User: The target is Replication protein A 14 kDa subunit A from Arabidopsis thaliana.

Target: MDTSSPSAFVNGALLRRFIGQKVRTVIQVTGSEIGSVVGKSTDDLQIVVRGSSPPSPLTTYLEVIGIAESDNAIRAETWTNFGNTFDTQNYNELCKLANGEFKHLFI

Starting antibody Fv, numbered sequentially along each chain: VH: QVQLVQSGAEVKKPGSSVKVSCKASGYTFTDSIISWVRQAPGQGLEYLGYIWVSDGYTNYNEKFKGRVTITADKSTSTAYMELSSLRSEDTAVYYCARQLIYGEDTGALDVWGQGTMVTVSS VL: DVVMTQSPLSLPVTLGQPASISCRSSQSVNPEVMRSGLNWFQQRPGQSPRRLIYKMSNRSSGVPDRFSGSGSGTDFTLKISRVEAEDVGVYYCMQSFQEPPTFGQGTKLEIK

Modelled complex:
């Protein structure tokens, strides 16, 4: 678990702003393949998360902390099961606040 | 037109190592994962591990406990699998196979190499 | 590891008749996730494996429509609606939804 570096709260639309940086996001898992987990961001964009050893068994919602590799890909450092229900609308509002005029409150 | 072409058959003694190559053509090599699968004579298929070609990230089946190493050379579009400390039960056909990371047909192991027979005998 | 159990292991079939091969996963996860990583391969005598079905029910390019895949829960099925001589070979299911990927034991299809 790497908690020593700050991570930006992002949804799918925001990911492109943080390429090369550590991000935190929540996905709704839709697939698991060799070397990756695929899901939808809280704003319904496809995200591919690569890395080994995701939680077993996976829950529907998964928090990922990792390095943004592109506008739709993350290299996972930490995975956390968030269960099978999640308030995606409130998470999108959190992302807006965290990256707008109130971002100093989320650092 | 997508193709994976593997190196030729090898005969090896117990305790030695083998390195099998897998040359990709007809697609962007760095857009793929290359997996390695083996099949002992008359037996089923067994997964060895994979490499993300773009940055060299690998993961291996625990069964092979540090005996397998998978690498990729982007400049030649070639993946390699090296198996060390060979035993007679490692006699098998070794296949490489790809998976595209993005795109419409992304499912696992969509294109396979022709296979490389590795025979381990004293 | 997830164990994939195929049945039957040997399947003699009369030409023109249907064939059905089942595959069962030892573990259950979210159904959408299980479907995403369920694959079928055909290996004709002397050849490399060829992917037939991916993501449970999608036919790979060039695979005849007499092949179909389905499933529910932990149980998956490959069907051949009308067996042809070229269908002789060994069929494998594979799961890729949980590391490491694992194959079923194989089902040898033969013409009787």
């Amino acid at each position: 678990m790497d908690t020593s570096s700050p991570s930006a709260f992002v949804n799918g639309a925001l990911l492109r702003r943080f390429i090369g940086q550590k991000v935190r996001t929540v996905i709704q898992v839709t697939g698991s393949e060799i070397g990756s987990v695929v899901g939808k961001s809280t704003d319904d964009l496809q995200i591919v998360v690569r890395g080994s050893s995701p939680p077993s068994p996976l829950t529907t919602y998964l928090e990922v902390i990792g390095i943004a590799e592109s506008d739709n890909a993350i290299r996972a450092e930490t995975w956390t099961n968030f269960g099978n229900t999640f308030d995606t609308q409130n998470y999108n509002e959190l992302c807006k606040l965290a990256n707008g005029e109130f971002k100093h409150l989320f650092i | 037109q997508v193709q994976l072409v593997q190196s030729g058959a090898e005969v090896k003694k117990p305790g030695s190592s083998v390195k099998v190559s897998c040359k990709a053509s007809g697609y962007t090599f760095t857009d793929s994962i290359i997996s390695w699968v083996r099949q002992a004579p008359g037996q089923g298929l067994e997964y060895l591990g994979y490499i993300w070609v773009s940055d060299g990230y690998t993961n291996y089946n625990e069964k092979f406990k540090g005996r397998v190493t998978i690498t990729a050379d982007k400049s030649t579009s070639t993946a390699y699998m090296e198996l060390s400390s060979l035993r007679s039960e490692d006699t098998a056909v070794y296949y490489c196979a790809r998976q595209l990371i993005y795109g419409e047909d992304t499912g696992a192991l969509d294109v396979w190499g022709q296979g490389t027979m590795v025979t381990v005998s004293s | 590891d997830v164990v994939m159990t195929q049945s039957p292991l040997s399947l003699p079939v009369t030409l023109g008749q249907p064939a059905s091969i089942s595959c069962r996963s030892s573990q259950s996860v979210n159904p959408e996730v299980m479907r995403s990583g369920l694959n079928w391969f055909q290996q004709r005598p002397g050849q490399s494996p060829r992917r037939l079905i991916y993501k449970m029910s999608n036919r790979s390019s060039g695979v005849p429509d007499r092949f179909s895949g389905s499933g529910s829960g932990t149980d998956f099925t490959l069907k051949i609606s009308r067996v042809e001589a070229e269908d002789v070979g060994v069929y494998y299911c594979m799961q890729s939804f949980q590391e490491p990927p694992t194959f079923g034991q194989g089902t040898k299809l033969e013409i009787k």

Model: All structures here, and all verdicts on binding, are computed rather than measured.

User: VL Ser36 touches target Gly31 and hydrogen-bonds to target Ser32's backbone, while VL Gln98 bonds to target Ser56. What's the likely effect of VL p.Ser36Gln/p.Gln98Thr?

Model: A large predicted loss in binding, so the starting design remains the template, our running best. No reliable pose emerges. The original hydrogen bonds may matter, but neither substitution can be singled out.

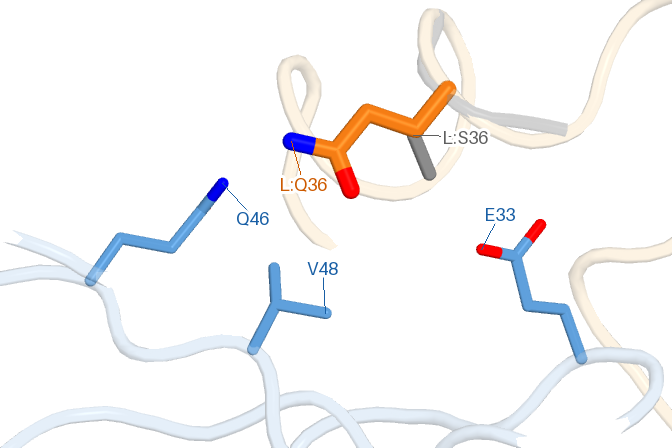
VL p.Ser36Gln, with the old binder overlaid on the new pose: old side chain gray, new orange, and target Glu33, Gln46 and Val48 blue. Here and below, any dashes link polar atoms that lie close in one sampled model; only those that persist from model to model count as bonds in the text.

User: VL Val33 touches target Val29 and Gly31, and VL Ser96 touches target Ile34. Does VL p.Val33His/p.Ser96Tyr retain less affinity than the template?

Model: No, predicted affinity is about the same, and the template stays. Histidine reaches target Val29 and Leu58 through Thr60, while tyrosine covers target Ser32 through Ile34. Losses elsewhere, including VH Asp55's salt bridge to target Arg50, may offset this.

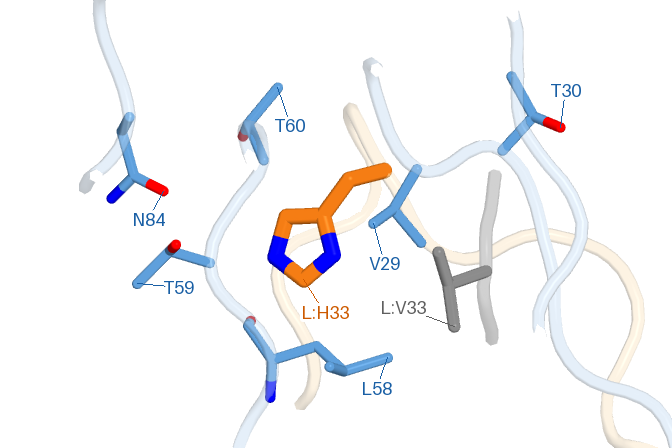
VL p.Val33His near target Val29, Leu58 and Thr60, with the old binder overlaid on the new pose.

User: VH Val53 has no steady contact; VH Tyr57 meets target Gly51, Ser52 and Arg75. In which direction does VH p.Val53Ala/p.Tyr57Glu push binding?

Model: Upward in the prediction, making this the template. Glutamate forms salt bridges with target Arg50 and Arg75, so charge pairing probably helps. Alanine makes no steady contact but could contribute indirectly.

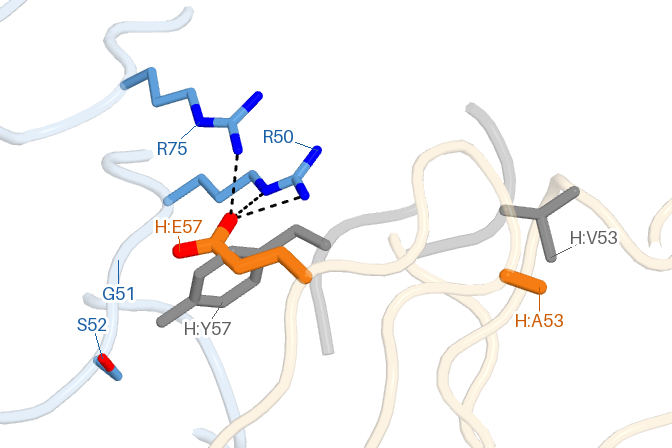
VH p.Val53Ala/p.Tyr57Glu with target Arg50 and Arg75.

User: VH Ala108 rests against target Ile34, and VL Glu32 against target Thr30. How does VH p.Ala108Trp/VL p.Glu32Tyr alter recognition?

Model: Predicted recognition worsens sharply, with no dependable pose. Tryptophan may overcrowd the residues surrounding target Ile34, though the tyrosine could also be responsible.

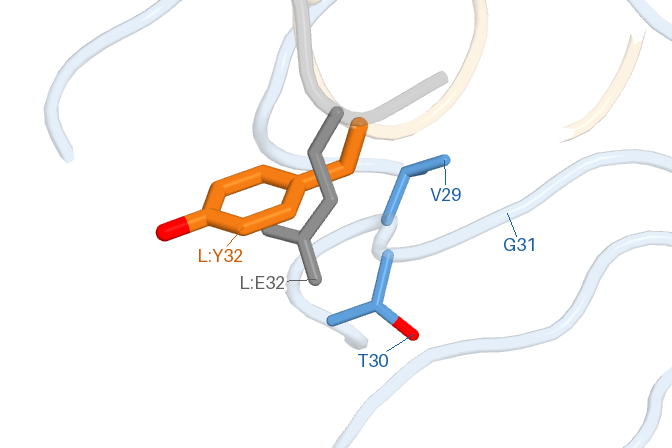
VL p.Glu32Tyr with target Val29, Thr30 and Gly31.

User: VH Trp52 touches target Gly35 and Arg50; VL Glu32 and Ser36 line target Thr30 through Ser32. What's the likely effect of VH p.Trp52Gln/VL p.Glu32Thr/p.Ser36Tyr?

Model: A predicted loss. Glutamine bonds to target Arg50 and threonine to target Thr60, but tyrosine only grazes target Ser32. VH Asp55 loses its arginine salt bridges and VH Glu57 its bridge to target Arg50, plausibly outweighing the gains.

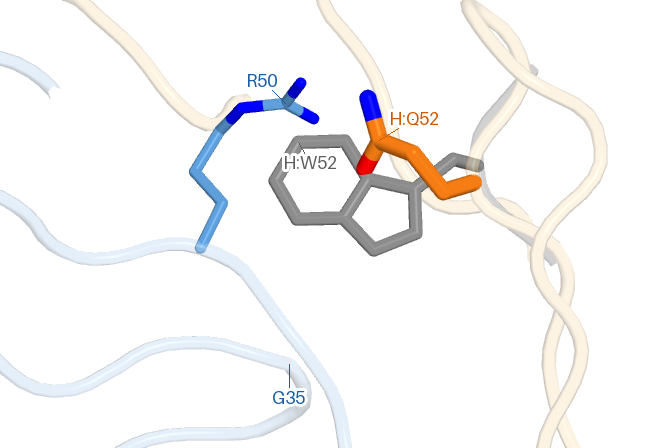
VH p.Trp52Gln with target Gly35 and Arg50.

User: VH Tyr102 and Asp110 lack steady contacts; VL Glu99 touches target Ser52 and bonds to target Ser53. Does VH p.Tyr102Lys/p.Asp110Ser/VL p.Glu99Met retain less affinity?

Model: No, it is predicted to hold slightly more and becomes the template. None of the new residues steadily touches the target, so contacts don't explain the gain.

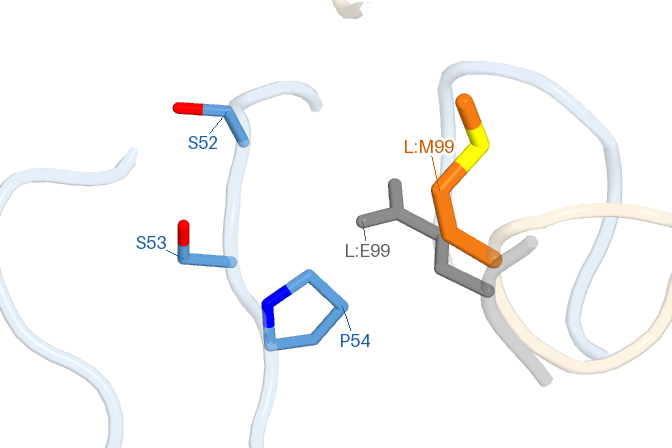
VL p.Glu99Met with target Ser52, Ser53 and Pro54.

User: VH Trp52 lies against target Gly35 and Arg50, while VH Glu57 pairs with target Arg50 and Arg75. In which direction does VH p.Trp52Glu/p.Glu57Tyr push binding?

Model: Slightly upward, as modelled, and this becomes the template. VH Glu52 takes over the salt bridges, while the restored tyrosine bonds to the backbone of target Gly51 and Ser52. Moving the acid apparently lets charge pairing and backbone recognition coexist.

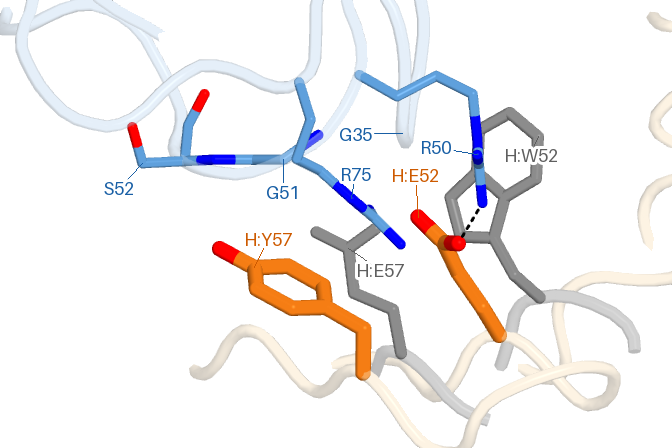
VH p.Trp52Glu/p.Glu57Tyr with target Arg50, Gly51, Ser52 and Arg75.

User: VH Ala53 has no steady contact, VH Thr106 grazes target Glu33, and VL Val29 touches target Leu58 and Thr59. How does VH p.Ala53Val/p.Thr106Ser/VL p.Val29Leu alter recognition?

Model: Computed recognition worsens. Neither new VH residue engages the target, and leucine keeps only target Leu58. Neighbouring VL Asn30 loses its bond to the target backbone, suggesting that the longer side chain shifts this loop.

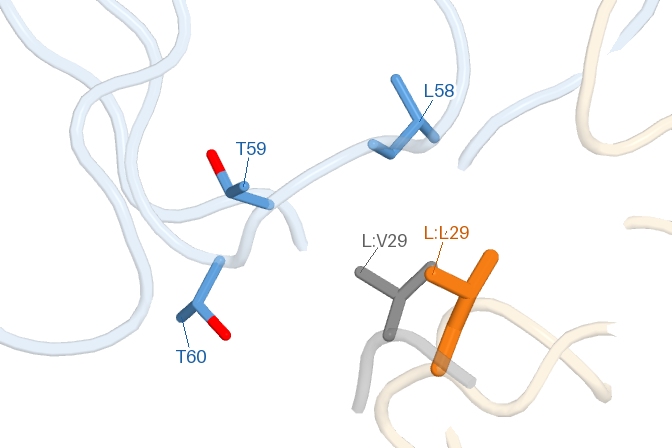
VL p.Val29Leu with target Leu58, Thr59 and Thr60.

User: VH Tyr57 bonds to target Gly51 and Ser52; VL Ser96 bonds to target Glu33 and touches target Ile34. What's the likely effect of VH p.Tyr57Leu/VL p.Ser96Ile?

Model: A loss is expected. Isoleucine contacts target Ser32 through Ile34, but leucine only brushes the target, and VH Glu52 loses its bridge to target Arg75. Neither new side chain can hydrogen-bond, which may contribute.

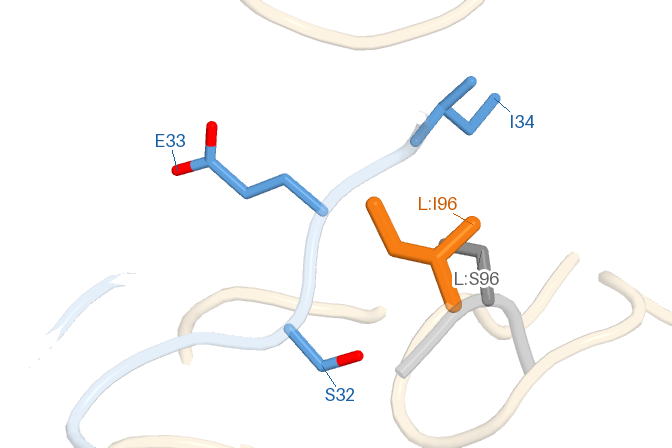
VL p.Ser96Ile with target Ser32, Glu33 and Ile34.

User: VH Ala108 touches target Ile34 and bonds through its backbone to target Glu33; VL Val29 meets target Leu58 and Thr59. Does VH p.Ala108Pro/VL p.Val29Ser retain less affinity?

Model: Yes, this candidate is predicted to retain less. Proline still touches target Ile34 but lacks the amide hydrogen for that backbone bond, and serine scarcely reaches target Leu58. Either could explain the decline.

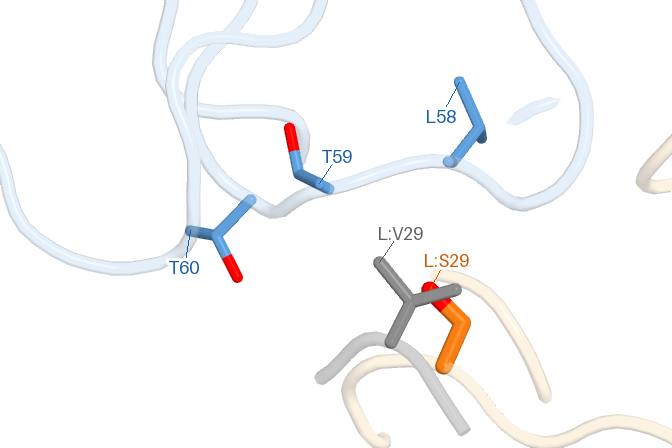
VL p.Val29Ser with target Leu58, Thr59 and Thr60.

User: VH Thr106 grazes target Glu33, VL Asn30 bonds to target Val29 and Thr60, and VL Gln98 to target Ser56 and Leu58. In which direction does VH p.Thr106Ser/VL p.Asn30Pro/p.Gln98Leu push binding?

Model: Predicted binding stays roughly put, and the template stands. Proline rests against target Thr60 and leucine against target Ser56 and Leu58. This packing, with a new bond from VL Gln27 to target Ser56, may replace the lost hydrogen bonds.

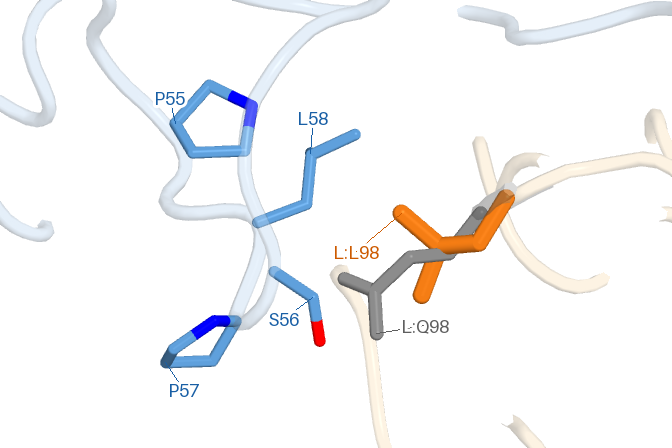
VL p.Gln98Leu with target Ser56, Pro57 and Leu58.

User: VH Glu52 pairs with target Arg50 and Arg75, VH Ala53 has no steady contact, and VH Tyr57 bonds to target Gly51 and Ser52. How does VH p.Glu52Trp/p.Ala53Pro/p.Tyr57Glu alter recognition?

Model: Modelled recognition worsens. Tryptophan returns to target Gly35 and Arg50, but glutamate bonds to target Ser52's backbone without salt bridges. This pair supported bridges in an earlier template with VH Ala53, so proline may distort the loop.

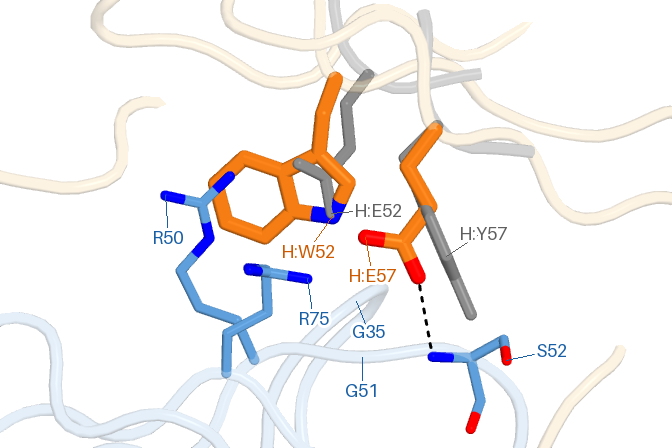
VH p.Glu52Trp/p.Tyr57Glu with target Gly35, Arg50, Ser52 and Arg75.

User: VH Glu52 bridges the target arginines, VL Gln27 skims target Ser56 and Pro57, and VL Gln98 contacts target Ser56 through Leu58. What's the likely effect of VH p.Glu52Tyr/VL p.Gln27Trp/p.Gln98Ile?

Model: A predicted loss. Tyrosine contacts target Gly35 and Arg50, and tryptophan target Pro57 and Leu58, while isoleucine makes only glancing contact. Aromatic packing seemingly cannot replace the lost salt bridges and hydrogen bonds.

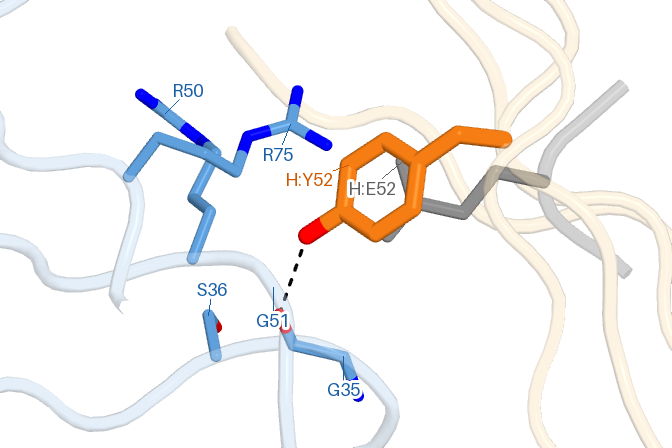
VH p.Glu52Tyr with target Gly35, Arg50 and Arg75.

User: VH Ser35 grazes target Ile34, VH Asp55 pairs with target Arg75, and VL Asn30 bonds to target Val29 and Thr60. Does VH p.Ser35Tyr/p.Asp55Tyr/VL p.Asn30Thr retain less affinity?

Model: Yes, far less by prediction, with no trustworthy pose. Crowding near target Ile34 and removal of an acid are both possible causes.

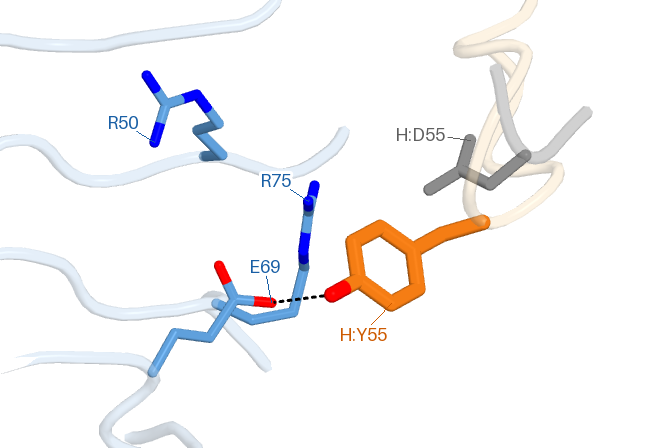
VH p.Asp55Tyr with target Arg50, Glu69 and Arg75.

User: VH Tyr57 bonds to target Gly51 and Ser52, VL Val29 touches target Leu58 and Thr59, and VL Glu32 touches target Thr30. In which direction does VH p.Tyr57Asp/VL p.Val29Ala/p.Glu32Asp push binding?

Model: Downward, as computed. VH Asp57 bonds to target Ser52 without forming salt bridges, VL Asp32 keeps target Thr30, and alanine loses contact. The smaller side chains probably sacrifice useful packing.

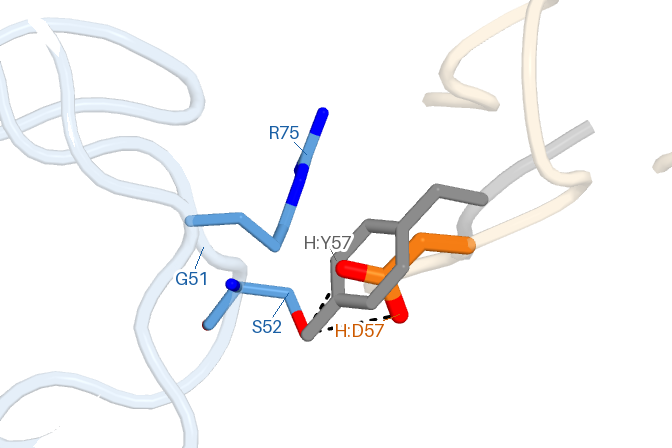
VH p.Tyr57Asp with target Gly51, Ser52 and Arg75.

User: Which candidate is best overall?

Model: The template carrying VH p.Trp52Glu/p.Val53Ala/p.Tyr102Lys/p.Asp110Ser/VL p.Glu99Met. It is predicted to bind far better than the start, with a confidently modelled interface.

Sequence: VH: QVQLVQSGAEVKKPGSSVKVSCKASGYTFTDSIISWVRQAPGQGLEYLGYIEASDGYTNYNEKFKGRVTITADKSTSTAYMELSSLRSEDTAVYYCARQLIKGEDTGALSVWGQGTMVTVSS VL: DVVMTQSPLSLPVTLGQPASISCRSSQSVNPEVMRSGLNWFQQRPGQSPRRLIYKMSNRSSGVPDRFSGSGSGTDFTLKISRVEAEDVGVYYCMQSFQMPPTFGQGTKLEIK

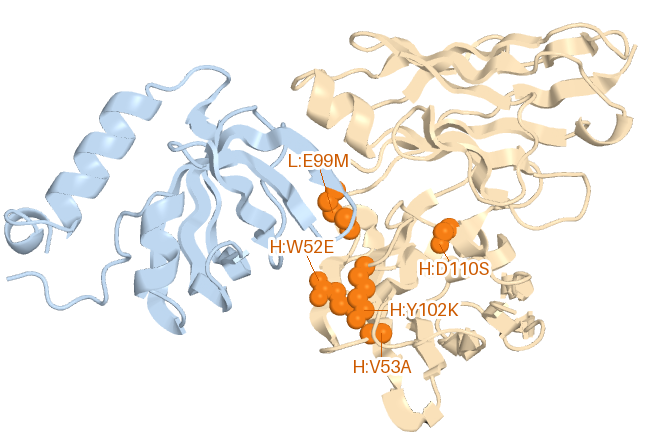
The final complex, with target pale blue, binder pale orange and side chains differing from the start as orange spheres.

User: What does this target want from a binder?

Model: The predictions favor acids at VH 52 and 55 facing the target's Arg50 and Arg75 patch, with VH Tyr57 bonding to the nearby backbone. Target Ile34 sits among VH Ile33, Tyr47, Tyr50 and Ala108 and VL Ser96 and Pro101. They also favor valine at VL 29 against target Leu58 and Thr59, and a small hydrogen-bonding residue at VL 36.

They disfavor bulk at VH 35, VH 108 or VL 36, proline at VH 53 or 108, and trading salt bridges for aromatic packing. Because substitutions come in groups, each of these preferences remains an inference.